A cysteine from the heme-attachment motif of the target, a bacterial cytochrome c, lies in the binding site, beside a patch of aromatic side chains. A 77-residue minibinder covers this surface with its first helix, supported by its second. All structures and binding outcomes here are computed predictions, not measurements.

Target sequence: MMKRFLLAVTILTGLSMATEHKVTYPKEYRTWTHVKSMVINDAHSLSDPFEGMHHIYANTKAMDGLKKQDYKNGATFVFDLLSAERSKEATVEGERKFVGVMEYNNTKYPKTGNWGFEAFAGDSTDKRVVKDSGVSCFQCHVAVEKKSYVFSEYRK

Starting binder: GPDSEERKAYQRFKRNWFLLQFFDYLEDMKRRGDPVEEEDVADMLKSLSGFQEALGMSPEAQKEALAELLALIEAAR

Computed backbone of the complex, before any changes:
Amino acid sequence: MMKRFLLAVTILTGLSMATEHKVTYPKEYRTWTHVKSMVINDAHSLSDPFEGMHHIYANTKAMDGLKKQDYKNGATFVFDLLSAERSKEATVEGERKFVGVMEYNNTKYPKTGNWGFEAFAGDSTDKRVVKDSGVSCFQCHVAVEKKSYVFSEYRK
Amino acid sequence: GPDSEERKAYQRFKRNWFLLQFFDYLEDMKRRGDPVEEEDVADMLKSLSGFQEALGMSPEAQKEALAELLALIEAAR
């Protein structure tokens, strides 16, 4: 009786996890290739909430995708947004606001151009912000369909 | 209520993230010395239309988002 109950729960749990196409948290993304940065000042029309310093990172597969315009499963870009702490002499990174992620997978995300979209709040690895499975995120990226839905360019 | 305010905050966050992608794209074009062509504008407007539909934006919010996108494009020209 208990063994069949545990098996049934395991199967049901496994099916639930398999049908959730969750974007993977990009562990160690600050060690990846730095693609570009931008500082958004408080006078910018988009300063709420994007005032701060953001960095774009790409893993090896994503860098290959940028060069070839052909992405493989696991290619990932990160939008790392931190506050910009200003002083007389410098602007430095402050607290992290959120981590935006684009993950390529042609079996997980076929409805959004093979890209999964997510954002993680602050330094959290599990507090997800995107609520529509990335559909609205993807609609923005349609503008760059000819670049495989990727806006970012590597800043040499 | 709190749910209404939370939903409005989320829509504003998504809208401004949408516009930030285009701002970043336009800044790269400016850095390269590339002109903003009519095809680029058409692509951005089509993208905005799909975004507004996906997010279920009110007519007033749609008008505001369009005005902001057009302002970003004009500033880049």

Each trial mutates the reference, the best design so far, which is at first the starting binder. Residues of the cytochrome are marked "target", and all others belong to the binder.

Problem 1. Glu27 in helix 1 grazes target Met38, and Asp43 in helix 2 rests on target Ala143. Is E27L+D43E predicted to weaken or strengthen the association?

Solution. Weaken it, so the reference stands. Leu27 still only grazes target Met38, Glu43 finds no steady partner, and Trp17 loses target Phe98 and Gly100. The lost packing may explain the result, but neither mutation can be singled out.

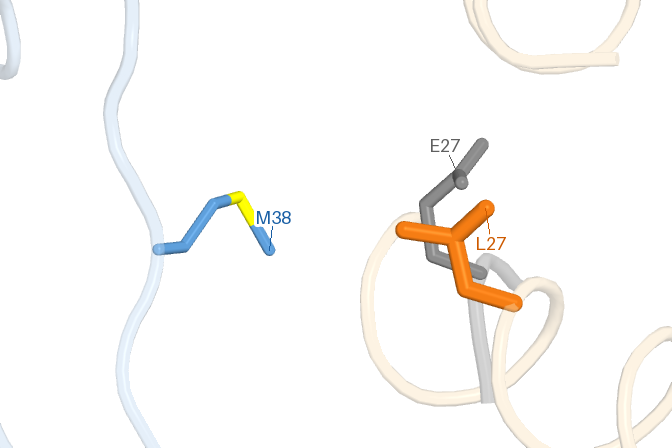
E27L beside target Met38, with the old side chain gray, the new one orange and the target blue. These views use one predicted model apiece and draw its polar contacts as dashes; the text goes by what most predictions agree on, which may be fewer bonds.

Problem 2. Phe51 and Ala54 in helix 2 both lie against target Ser136. Should F51L+A54L be considered a gain-of-binding variant?

Solution. No, predicted binding is about the same, and the pair is dropped. Both leucines touch target Ser136, and Leu54 adds target Val135, apparently to little net effect.

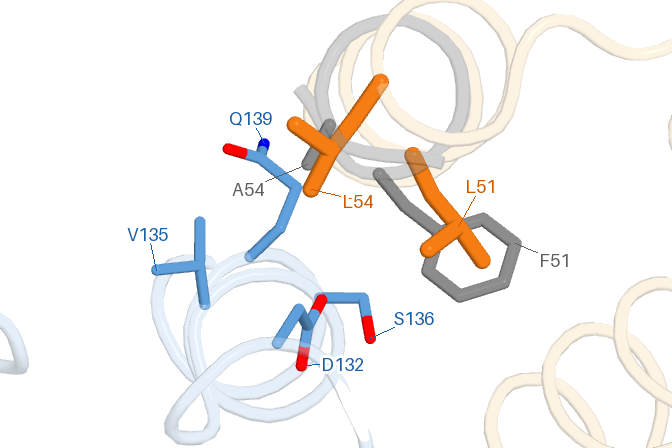
F51L+A54L near target Val135, Ser136 and Gln139.

Problem 3. Asn16 in helix 1 touches target Leu46 and Phe50 and hydrogen-bonds to the backbone of target Asp48. Is N16Q affinity-enhancing, affinity-reducing or neutral?

Solution. Neutral in the prediction, leaving the reference unchanged. Gln16 keeps the hydrogen bond and exchanges target Leu46 for target Pro49, probably an even trade.

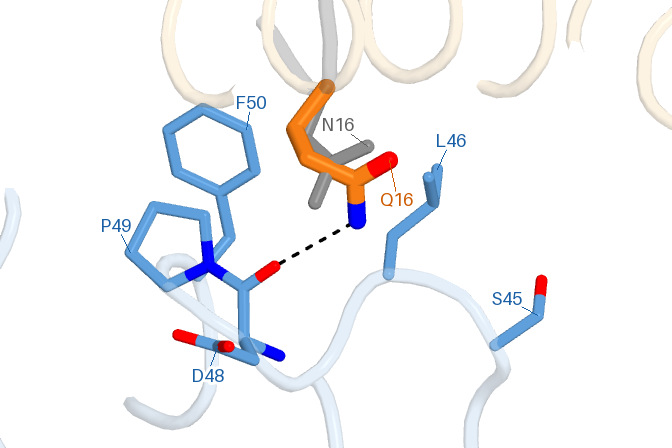
N16Q with target Leu46, Asp48, Pro49 and Phe50.

Problem 4. Trp17 in helix 1 nestles among target Phe50, Phe79, Phe98, Gly100 and Ala119, while Asp43 meets target Ala143. Gain, loss or no change from W17M+D43F?

Solution. A predicted loss, and the pair is discarded. Phe43 still meets target Ala143, but Met17 retains only target Phe50. A slender methionine probably cannot fill the pocket as the broad indole ring does, although Phe43 may also contribute.

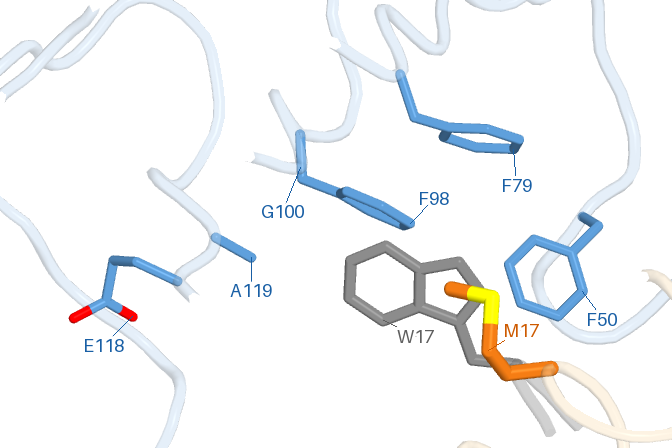
W17M among target Phe50, Phe79, Phe98, Gly100 and Ala119.

Problem 5. Arg12 in helix 1 just reaches target Asp48. What would you expect R12Y to do to binding strength, if anything?

Solution. Probably nothing, according to the model, so Arg12 stays. Tyr12 leans on target Asp48, but an aromatic ring presumably gains little against a carboxylate.

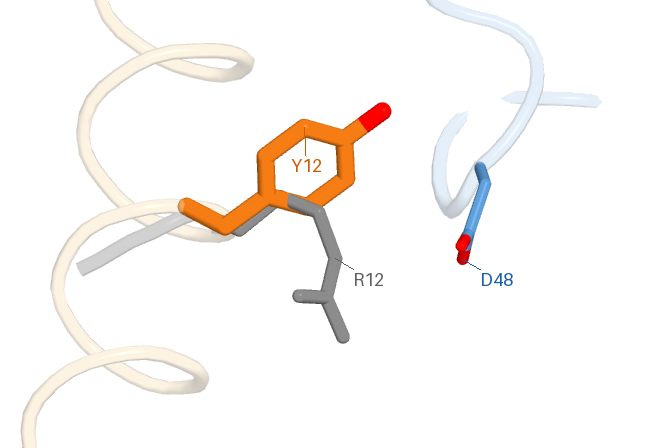
R12Y beside target Asp48.

Problem 6. Asp24 in helix 1 forms a salt bridge with target Lys36 and touches target Met38. Asp43 rests on target Ala143. Hypothetically, would D24E+D43A make binding worse or better?

Solution. Better, as computed, and this becomes the reference. Glu24 gives up the salt bridge, keeps target Met38 and hydrogen-bonds to target His54. Ala43 stays on target Ala143. Glutamate's longer reach may help, as may removing a charge from a nonpolar contact; the trial cannot separate them.

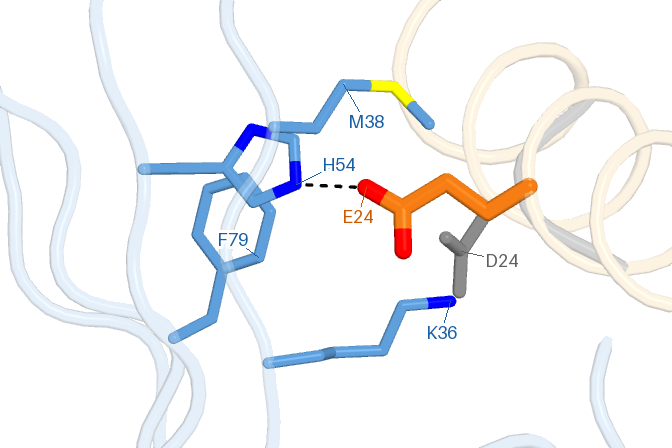
D24E with target Lys36, Met38 and His54.

Problem 7. Glu24 contacts target Met38 and His54, and Phe51 contacts target Ser136. Does E24K+F51S weaken or strengthen the modelled association?

Solution. It weakens it greatly, and neither mutation is kept. Lys24 retains both partners, Ser51 shifts to target Gln139, and Trp17 loses some packing. Repulsion between Lys24 and nearby target Lys36 is plausible, though losing the Phe51 ring may also matter.

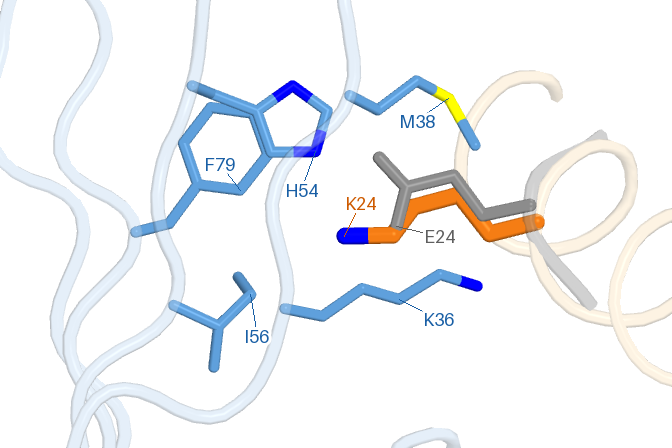
E24K with target Lys36, Met38 and His54.

Problem 8. Lys14 in helix 1 hydrogen-bonds to target Ser136. Should K14M count as a gain-of-binding variant?

Solution. Yes, it gains predicted binding and joins the reference. Met14 only brushes target Ser136 and Cys137, while Phe13 regains target Val129 and Glu39 pairs with target Lys146. With so little direct contact, the benefit may come from removing lysine's charge.

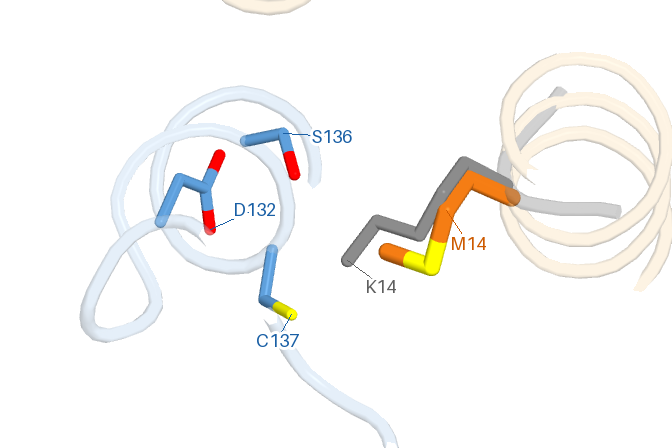
K14M near target Asp132, Ser136 and Cys137.

Problem 9. In helix 1, Phe13 sits against target Pro49, Phe98 and Val129, and Gln21 against target Cys140 and Phe151. Would you classify F13Y+Q21V as affinity-enhancing, affinity-reducing or neutral?

Solution. Affinity-reducing, by prediction, so the reference holds. Both new residues keep the same partners, and the contacts do not explain the loss. Tyrosine's hydroxyl may suit these nonpolar surroundings poorly, or branched valine may strain the helix.

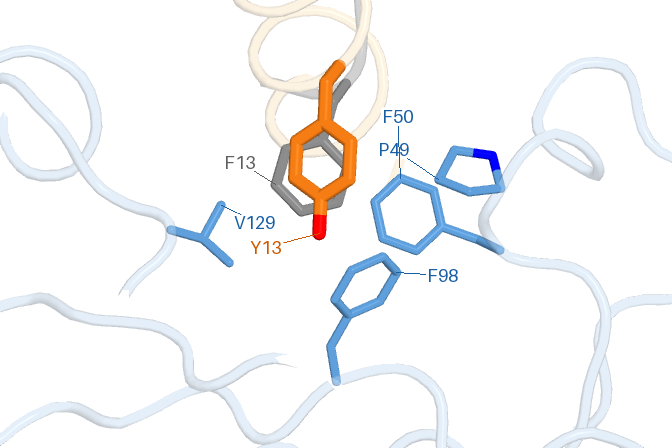
F13Y among target Pro49, Phe50, Phe98 and Val129.

Problem 10. Met14 brushes target Ser136 and Cys137, and Ala43 touches target Ala143. Gain, loss or no change from M14Q+A43I?

Solution. Essentially no computed change, and the pair is set aside. Gln14 lightly touches the same residues plus target Val130, and Ile43 keeps target Ala143. This fits the idea that position 14 mainly benefits from being uncharged.

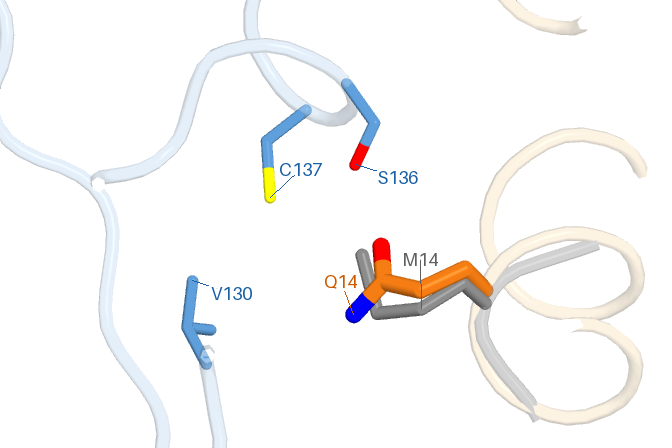
M14Q near target Val130, Ser136 and Cys137.

Problem 11. Tyr10 in helix 1 lies along target Lys131 and hydrogen-bonds to its backbone. Glu24 engages target Met38 and His54. What, if anything, would you expect Y10L+E24R to do to binding?

Solution. Probably weaken it, the model predicts, so both are dropped. Leu10 loses the hydrogen bond and scarcely reaches the target. Arg24 adds target Ile56 and a hydrogen bond to target Ser152, but brings positive charge near target Lys36. Either mutation could be responsible.

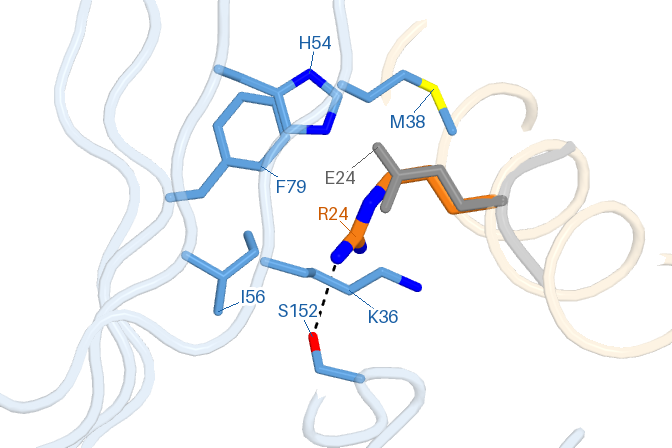
E24R with target Lys36, His54, Ile56 and Ser152.

Problem 12. In helix 1, Leu20 contacts target Ile40, Leu46, Phe50 and Phe79, while Asp28 pairs with target Lys36 near like-charged target Glu153. Would L20V+D28Q make binding worse or better?

Solution. Neither, as modelled, and the reference stays. Val20 keeps the same neighbours. Gln28 hydrogen-bonds to target Lys36 and the backbone of target Phe151 and Glu153, while Arg31 loses its salt bridge to target Glu153. Gains and losses may cancel.

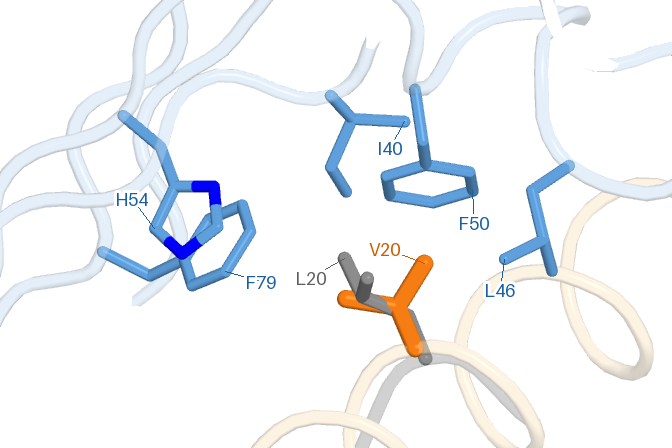
L20V among target Ile40, Leu46, Phe50 and Phe79.

Problem 13. Leu19 in helix 1 touches target Leu46, and Glu39 in helix 2 forms a salt bridge with target Lys146. Does L19I+E39K weaken or strengthen the association?

Solution. It is predicted to do neither and is not retained. Ile19 preserves the nonpolar contact, while Lys39 has no lasting partner, suggesting that this salt bridge is dispensable.

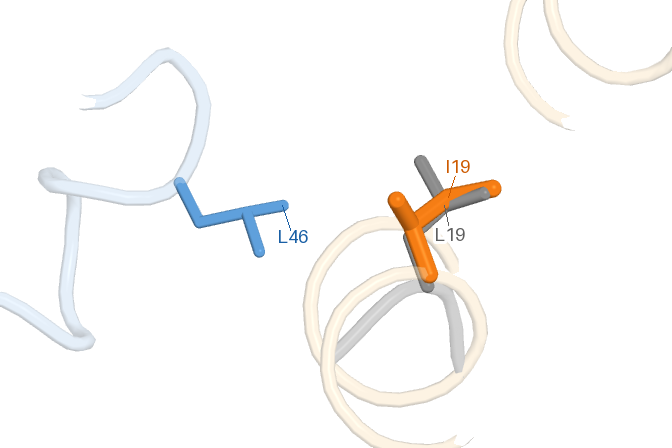
L19I beside target Leu46.

Problem 14. Gln21 lies against target Cys140 and Phe151. Is Q21D a gain-of-binding variant?

Solution. No, the computed effect is neutral, so Gln21 remains. Asp21 touches the same residues, which suggests that the amide is not essential.

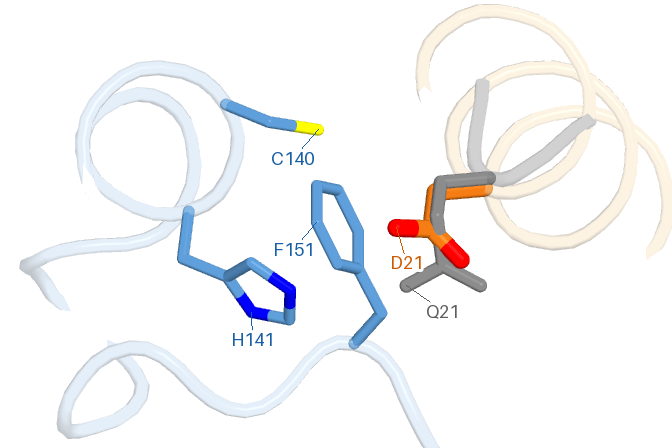
Q21D with target Cys140, His141 and Phe151.

Problem 15. Asn16 contacts target Leu46, Phe50 and the backbone of target Asp48. Phe22, also in helix 1, touches target Cys140, Ala143 and Phe151. Is N16Q+F22I affinity-enhancing, affinity-reducing or neutral?

Solution. Affinity-enhancing in the model, making this the reference. Gln16 again trades target Leu46 for target Pro49, and Ile22 keeps only target Phe151. Salt bridges form from Arg12 to target Asp48 and from Glu24 to target Lys36, while that of Glu39 disappears. N16Q alone is neutral on the starting binder, so the smaller Ile22, or the combination, may let the helix settle more favorably.

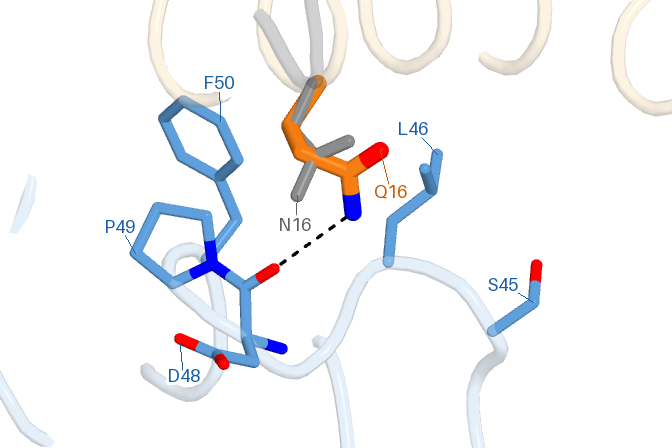
N16Q near target Leu46, Asp48, Pro49 and Phe50.

Problem 16. Arg12 now forms a salt bridge with target Asp48 and hydrogen-bonds to its backbone. Gain, loss or no change from R12K?

Solution. No appreciable change is predicted, and Arg12 stays. Lys12 keeps only the salt bridge. Since tyrosine is also tolerated in trial 5, this position seems undemanding.

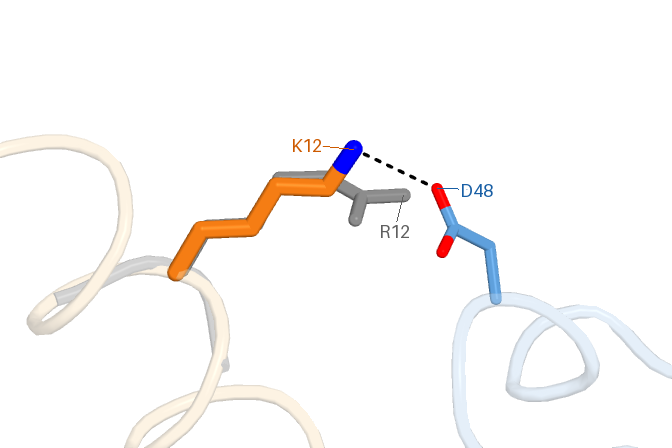
R12K beside target Asp48.

Problem 17. Gln21 still touches target Cys140 and Phe151. What would you expect Q21Y to do to binding strength?

Solution. Probably nothing, going by the prediction, so the reference stands. Tyr21 loses target Cys140 but keeps target Phe151, where aromatic packing may compensate.

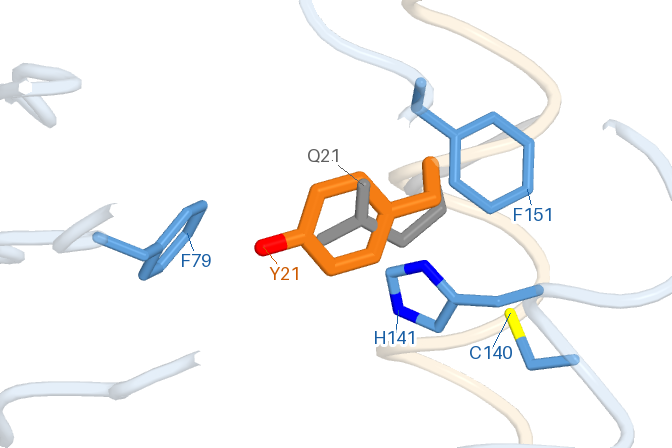
Q21Y with target Phe79, Cys140, His141 and Phe151.

The best design overall carries K14M+N16Q+F22I+D24E+D43A. It is predicted to bind far better than the starting binder, and its interface is modelled with confidence.

Final binder: GPDSEERKAYQRFMRQWFLLQIFEYLEDMKRRGDPVEEEDVAAMLKSLSGFQEALGMSPEAQKEALAELLALIEAAR

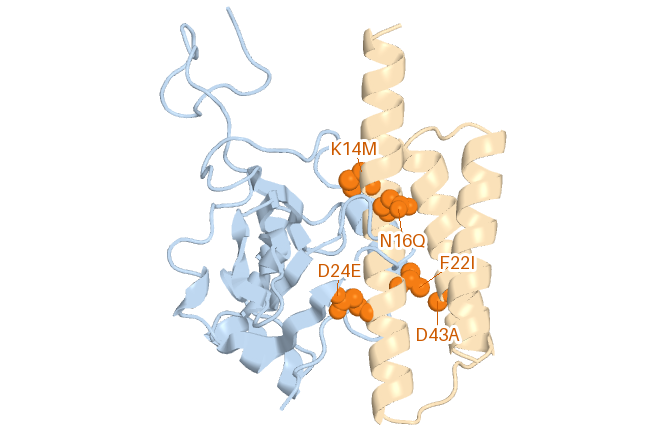
The final complex, with the target pale blue, the binder pale orange and side chains that differ from the start as orange spheres.

Against this target, the predictions favor a helix with a nonpolar centre and polar flanks. Trp17 fills the pocket lined by target Phe50, Phe79 and Phe98, with Phe13 and an aliphatic residue at position 20 alongside. At one end, Tyr10 hydrogen-bonds to the backbone of target Lys131. Toward the other, Glu24 reaches target Lys36 and His54. Evidence for these preferences comes from paired mutations, whereas the benefit of uncharged methionine over lysine at position 14 is shown on its own.

The favored design also has Ile22 together with Gln16, and a nonpolar residue at position 43 facing target Ala143. Positions 12, 19, 21 and 39 tolerate some variety. The predictions argue against shrinking Trp17 or placing positive charge at positions 14 or 24, and suggest caution with Y10L, F51S, F13Y+Q21V and E27L+D43E. They appear to reward a filled pocket and compatible charges more than extra contacts at the rim.